# A nanobody against a plasmid stabilisation system protein

The binder covered a strand near the N-terminus of the plasmid stabilisation system protein from Methylomusa anaerophila, together with neighbouring helices whose aliphatic side chains lay among charged and polar ones.

Target: MVRYKLLIRKGALRQLESIVDYIAQDRPQVAQLQADKILDTIQLLDEFPFMGPITRDPKLAKKNYRVLPVEEYLVLYLINEDEDTVIVERILSAKQYSYYL

Starting nanobody: QVQLVESGGGLVQAGGSLRLSCAASRRLSPDDFMAWFRQAPGKEREFVAKIIISFGYPTYGDSVKGRFTISRDNAEYLVYLQMDSLKPEDTAVYYCAASNDDAWLNPDGGFDYWGQGTQVTVSS

This is the structural model for those sequences.
């Protein structure tokens, strides 16, 4: 079985930081658990890179963007099969971006 | 530019514990990665553990899971490697590494800065 390399764009990490900061204003322990769950789920993409379906947004679907829902959030990513690499491009609120699912 | 200095290495008996420290010359960015690697004589460098600084999120190599713990301090200038249940096969030079680019979660490449290393010797 091929293990994929996992790259997280700095922009995606900053989006996750914004999510965590928002939750932590009232519930700091919940914020940490949410970050851990999102990152743990991203880690699964090294063995299961195709587990997220192609996004339902037509423009991004043409570029083979995949979406991986994690509770109230989603992870938008690409697969470079030539380099065996998963690239996490964005981490977004599922409420605001439910159209991608 | 970041300079990294490891400390805390030494001689310890099998089953013992040791804590390594890595000091960075400047405050690390919240989205930086810090990692520990090790290299025994005649072997390739092996990934030990890494941490995403902003989240305190750790990742471990299979050979050390459950025995080693990576962590950071509140000031974000220090990263620690707590090594418990040490075995003779843990004997190696341990290196601290840091990255300030896009974050690789699972290959051990992509670290821009490396320390000089600290020797850990585990006697049987």
């Amino acid at each position: 079985m091929v293990r994929y390399k996992l790259l997280i764009r700095k922009g995606a990490l900053r989006q996750l930081e914004s999510i965590v900061d928002y939750i932590a204003q009232d519930r700091p322990q919940v914020a940490q658990l949410q970050a851990d769950k999102i990152l743990d789920t991203i880690q699964l993409l090294d063995e299961f890179p195709f587990m997220g379906p192609i996004t339902r947004d037509p423009k991004l679907a043409k570029k083979n963007y995949r979406v991986l829902p994690v509770e109230e959030y989603l992870v938008l990513y690409l697969i470079n099969e030539d380099e065996d690499t998963v690239i996490v491009e964005r981490i977004l609120s599922a409420k605001q971006y439910s159209y991608y699912l | 530019q970041v300079q990294l200095v490891e400390s805390g290495g030494g001689l310890v008996q099998a089953g013992g514990s040791l804590r390594l420290s890595c000091a960075a010359s400047r405050r690390l960015s919240p989205d930086d990665f810090m990692a520990w690697f090790r290299q025994a004589p005649g072997k390739e460098r092996e990934f030990v553990a890494k941490i995403i600084i902003s989240f305190g999120y750790p990742t471990y190599g299979d050979s050390v899971k459950g025995r080693f713990t990576i962590s950071r301090d509140n000031a974000e200038y220090l990263v620690y490697l707590q090594m418990d249940s040490l075995k003779p096969e843990d004997t190696a030079v341990y290196y601290c590494a840091a990255s300030n680019d896009d974050a690789w979660l699972n290959p051990d490449g992509g670290f821009d800065y490396w320390g000089q290393g600290t020797q850990v010797t585990v006697s049987s």

Residues are numbered sequentially along each chain, without an antibody numbering scheme. The binder's CDR3 ran along the target's Lys5 to Ile8, CDR2 lay over its Leu16 and Leu39, and CDR1 met its Lys10, Leu13 and Arg14. All structures and binding outcomes here were predicted by computer, and none was measured.

(1) S29R+A103G likely favored complex formation. Position 29 in CDR1 made no lasting contact as either serine or arginine. In CDR3, Gly103 kept the main-chain hydrogen bond that alanine had made with target Ile8. These contacts did not explain the gain, but the mutant became the current lead.

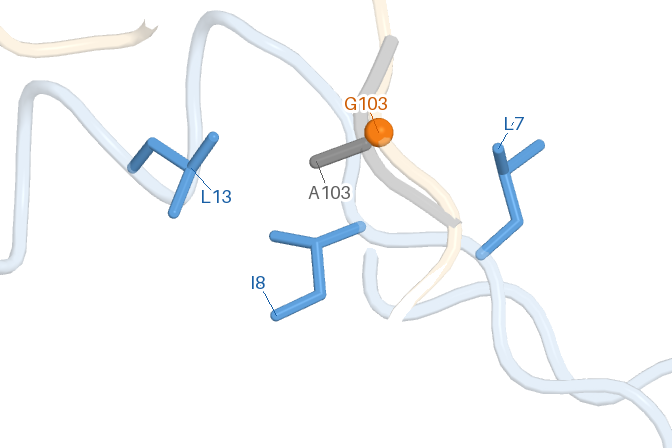
A103G beside target Leu7, Ile8 and Leu13, with the old side chain gray, the new one orange and target residues blue. Only one of the repeated predictions is pictured each time, with dashes for its possible hydrogen bonds; the discussion ignores those that don't recur across predictions.

(2) The G103D+W104L+L105A mutant was predicted to lose much of its affinity, and could not be placed reliably on the target. In the current lead, Trp104 covered target Lys5, Leu6, Leu7 and Thr85, while Leu105 lay against Leu6, Ile8 and Ile42. Shrinking both side chains and adding a neighbouring charge may have undermined this stretch of CDR3.

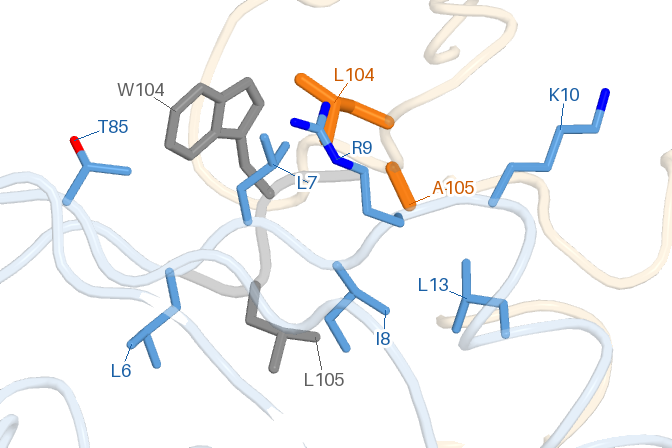
W104L and L105A laid onto the earlier pose, with target Leu6 to Lys10, Leu13 and Thr85.

(3) Y57N was thought to leave the binder far less able to bind, with no dependable binding geometry. Tyr57 in CDR2 had rested on target Asp36, Leu39 and Asp40 and hydrogen-bonded to Asp40. Asparagine, though polar, probably lacked the necessary reach and surface.

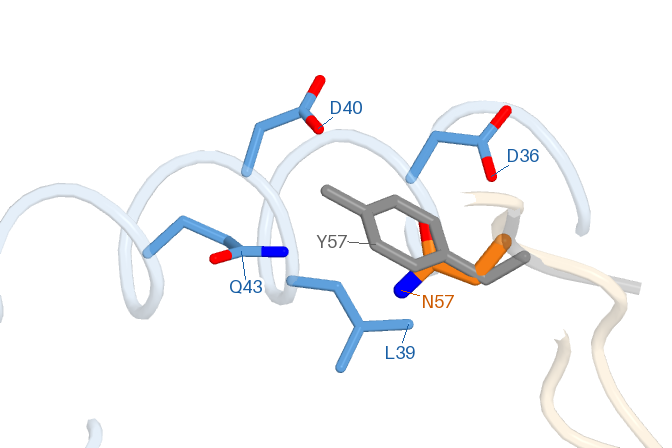
Y57N laid onto the earlier pose, with target Asp36, Leu39, Asp40 and Gln43.

(4) D31T was likely an improvement. Asp31 in CDR1 had formed a salt bridge with target Lys10, whereas threonine lay against Leu13. Exposed salt bridges often yield little once the cost of shedding water is paid, so the nonpolar contact may have been worth more. The mutation was carried forward.

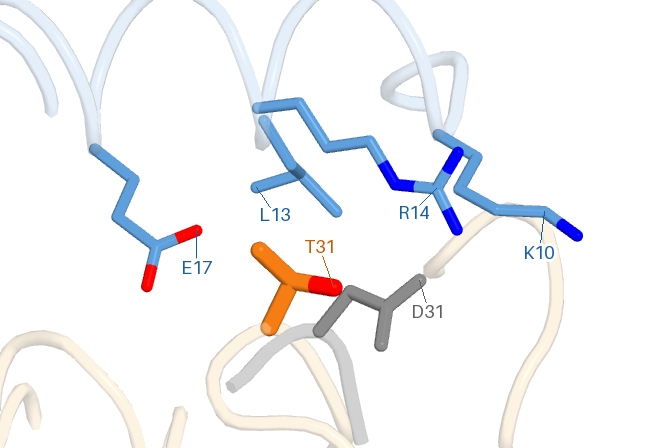
D31T with target Lys10, Leu13, Arg14 and Glu17.

(5) Modeling suggested that, upon P30G+S54G+D108E, the binder gained affinity. Position 30 still only grazed target Glu17, Gly54 gave up serine's hydrogen bond to that residue, and position 108 stayed out of steady contact. The binder's Ile52 and Asn106 also lost contacts with target Leu39 and Leu6, respectively. The glycines may have let the loops settle differently, but the contacts offered no explanation. This mutant became the current lead.

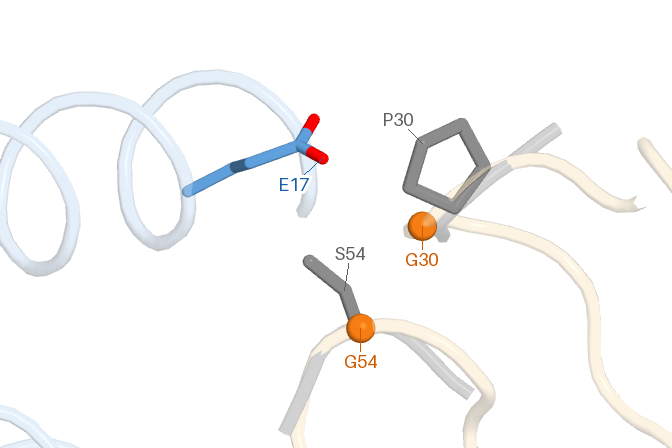
P30G and S54G with target Glu17.

(6) Following N100R, the binder was expected to bind about as strongly as before. Asn100 in CDR3 had made a backbone hydrogen bond with target Lys10, which arginine merely brushed. That bond appeared dispensable, though the current lead kept asparagine.

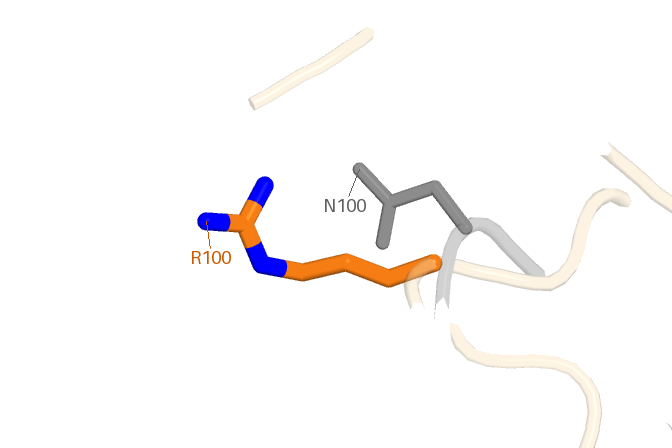
N100R, with no target residue close enough to be drawn.

(7) R29K+G30L likely disfavored complex formation strongly. Arg29 had sat near the like charge of target Lys10, while lysine made no steady contact. Leu30 pressed against target Glu17, and the binder's Ile52 and Asn106 regained packing. The added contacts did not account for the loss, although leucine may have crowded the carboxylate or restricted CDR1.

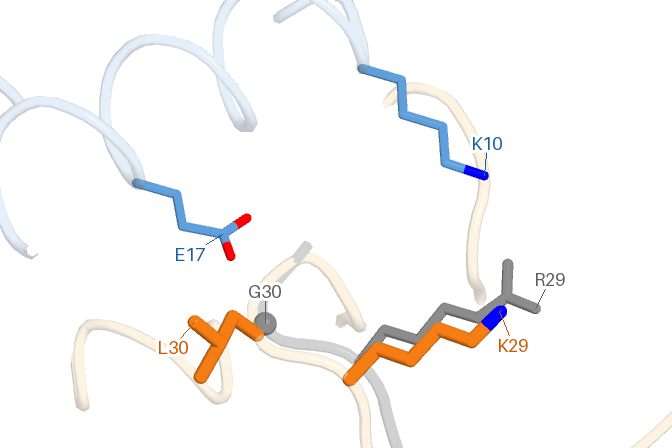
R29K and G30L with target Lys10 and Glu17.

(8) The Y57I mutant lost a great deal of predicted affinity. Isoleucine touched target Asp36 and Leu39, but lost tyrosine's packing on Asp40 and its hydrogen bonds to Asp40 and the nearby backbone. Taken with Y57N, this suggested that the site needed both a broad ring and a far-reaching hydroxyl.

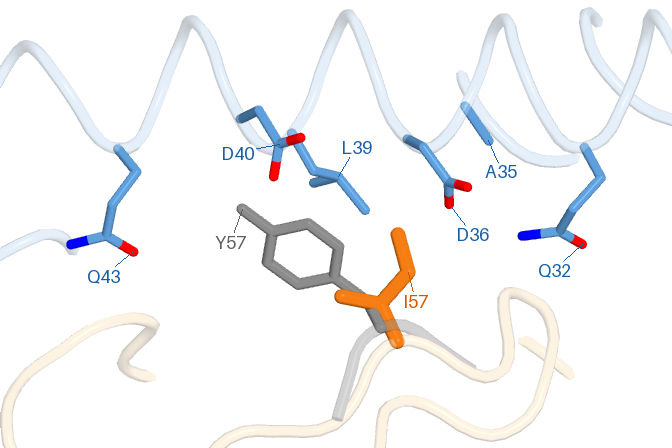
Y57I with target Gln32, Ala35, Asp36, Leu39, Asp40 and Gln43.

(9) T31D+W104Y was thought to leave the binder about as able to bind as before. Asp31 formed salt bridges with target Lys10 and Arg14, and the binder's Asp32 gained one with Lys10. Tyr104 kept tryptophan's contacts with target Lys5 and Leu7 but not Leu6 or Thr85. A smaller aromatic ring seemed tolerable, at least in this pairing. Neither mutation was kept.

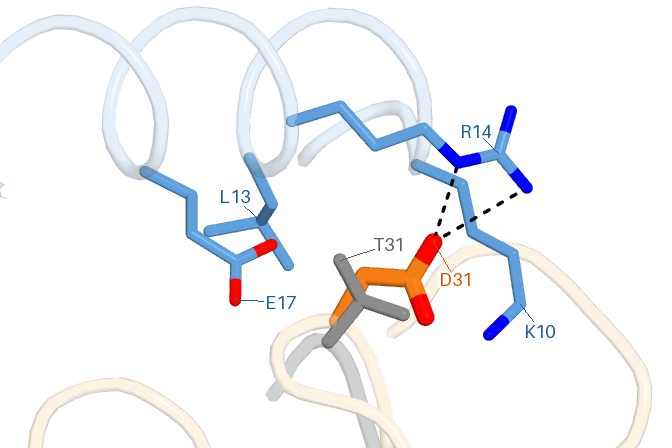
T31D with target Lys10, Leu13, Arg14 and Glu17.

(10) F55H+L105R was likely a severe setback, and no trustworthy complex emerged. Phe55 in CDR2 had covered target Leu16, Glu17, Val20 and Leu39, and Leu105 had nestled against Leu6, Ile8, Ile42 and Gln43. Both mutations brought polar groups to largely hydrophobic patches, and either could have been responsible.

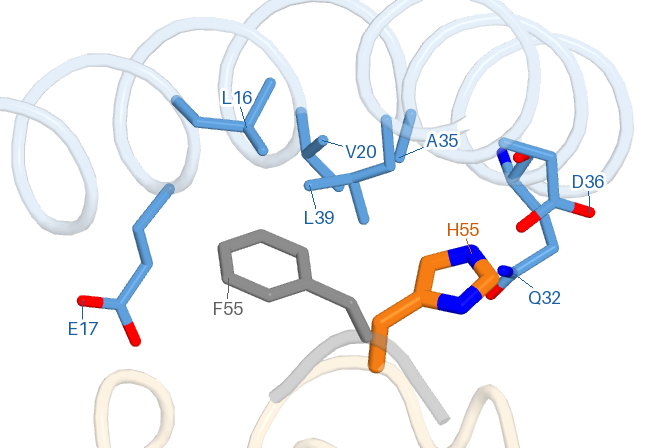
F55H laid onto the earlier pose, with target Leu16, Glu17, Val20, Gln32, Ala35, Asp36 and Leu39.

(11) Modeling suggested that F33L+D101N cost the binder much of its affinity. Phe33 in CDR1 had rested on target Leu13, which leucine scarcely reached. Position 101 only skimmed target Lys10 either way. Lost packing was a plausible cause, but so was removing a negative charge near that lysine.

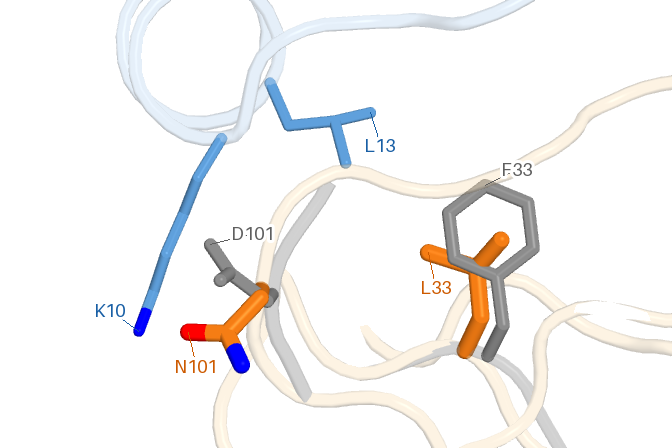
F33L and D101N with target Lys10 and Leu13.

(12) Following F55L, the binder was predicted to bind more strongly. Leucine kept the contacts with target Leu16, Glu17 and Val20 and the backbone hydrogen bond to Gln32, losing only Leu39. A smaller, still hydrophobic side chain may have fitted the helical surface more comfortably. This mutant became the current lead.

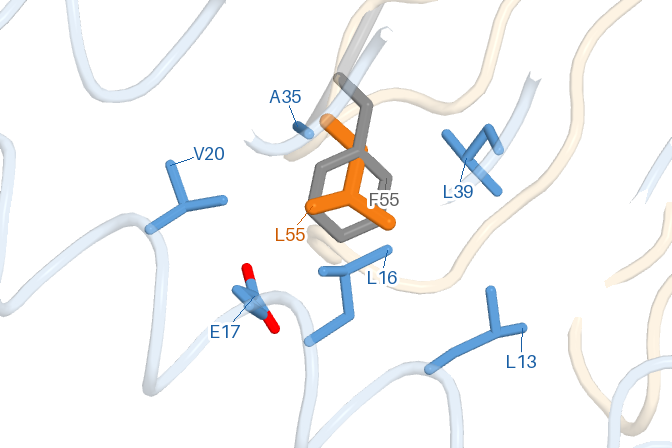
F55L with target Leu13, Leu16, Glu17, Val20, Ala35 and Leu39.

(13) I52P likely weighed heavily against complex formation, leaving the binder's placement uncertain. Ile52 had made only glancing contact with target Leu39, so the cause was probably structural: proline restricts the backbone, lacks an amide hydrogen and could have distorted CDR2.

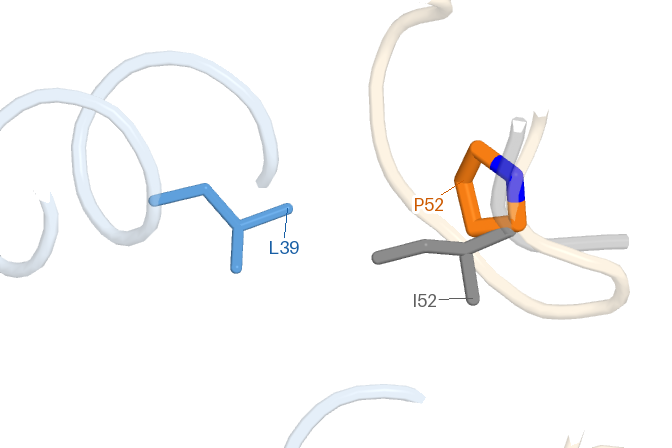
I52P laid onto the earlier pose, with target Leu39.

(14) The Y57L+D101R+D102G mutant suffered a large predicted loss of affinity and had no reliable pose. It removed Tyr57's hydrogen bond to target Asp40 and Asp102's salt bridge with target Arg9, and put a positive charge near target Lys10. Given the earlier mutations at position 57, losing tyrosine alone might have sufficed.

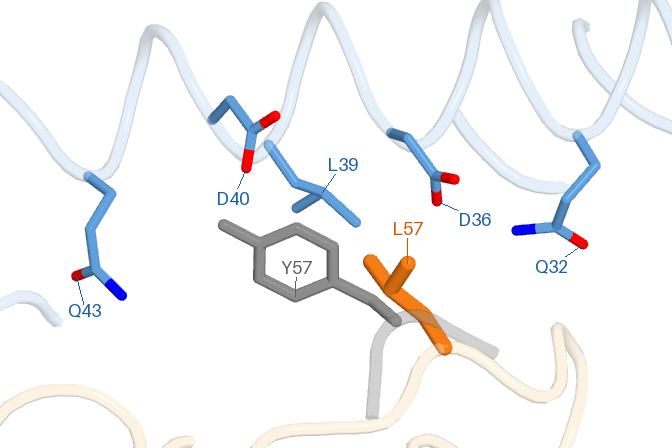
Y57L laid onto the earlier pose, with target Gln32, Asp36, Leu39, Asp40 and Gln43.

(15) T31D was thought to leave the binder less able to bind. Threonine had lain against target Leu13 and Arg14. Aspartate kept Leu13 and formed salt bridges with Lys10 and Arg14, while the binder's Ile52 gained packing and its Leu55 lost target Val20. As in mutant 4, the ion pairs apparently did not repay their cost. Threonine stayed.

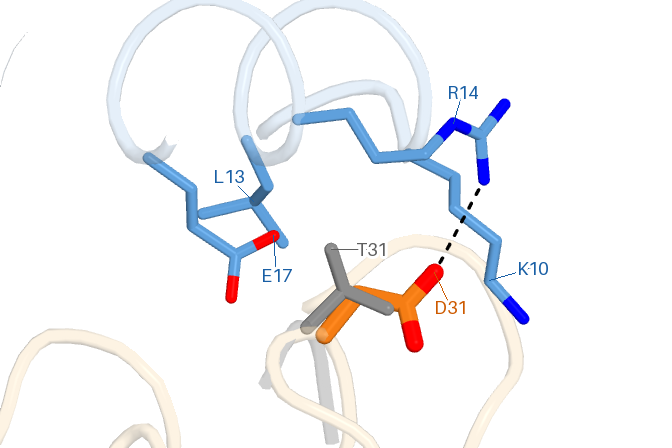
T31D with target Lys10, Leu13, Arg14 and Glu17.

(16) F33K+L55K+G56D was likely a major setback, with no convincing arrangement on the target. Lysines replaced the binder's hydrophobic contacts with target Leu13, Leu16 and Val20, and aspartate replaced a glycine at the edge of target Gln32. Charges on these nonpolar surfaces were probably costly, though their separate effects were unresolved.

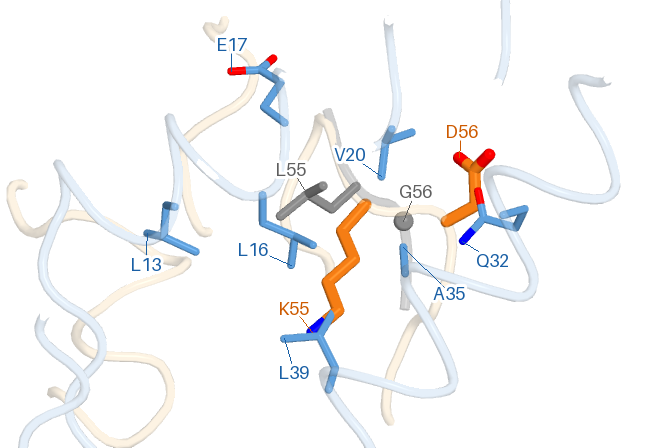
L55K and G56D laid onto the earlier pose, with target Leu13, Leu16, Glu17, Val20, Gln32, Ala35 and Leu39.

The best design was mutant 12, carrying S29R+P30G+D31T+S54G+F55L+A103G+D108E, and it was predicted to bind far better than the starting nanobody.

Final nanobody: QVQLVESGGGLVQAGGSLRLSCAASRRLRGTDFMAWFRQAPGKEREFVAKIIIGLGYPTYGDSVKGRFTISRDNAEYLVYLQMDSLKPEDTAVYYCAASNDDGWLNPEGGFDYWGQGTQVTVSS

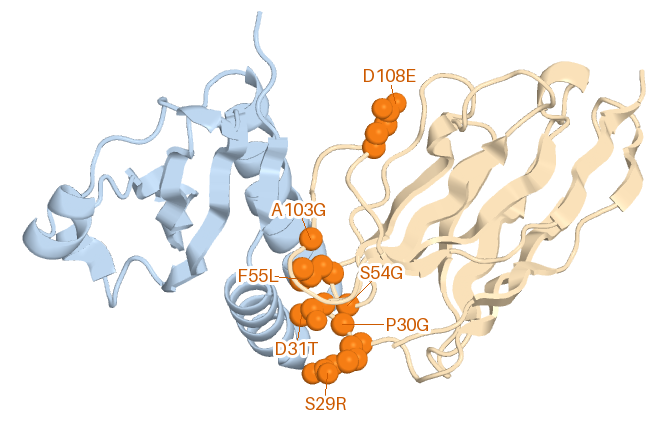
The final complex, with the target pale blue, the binder pale orange and side chains that differ from the start as orange spheres.

The predictions favored a CDR3 whose backbone hydrogen-bonded to target Leu6 and Ile8, with an aromatic residue at 104, leucine at 105, and Asp102 facing target Arg9. Support for those side chains came only from contacts and combined mutations. Over the helices, single mutations gave clearer preferences: tyrosine at binder position 57 to reach target Asp40, leucine over phenylalanine at 55 against target Leu16 and Val20, and threonine over aspartate at 31, which shared target Leu13 with the binder's Phe33. The predictions disfavored asparagine or isoleucine at 57, proline at 52, and combinations that shrank the CDR3 hydrophobic pair or put polar or charged groups at 33, 55 or 105. Extra salt bridges alone did not signal better predicted binding.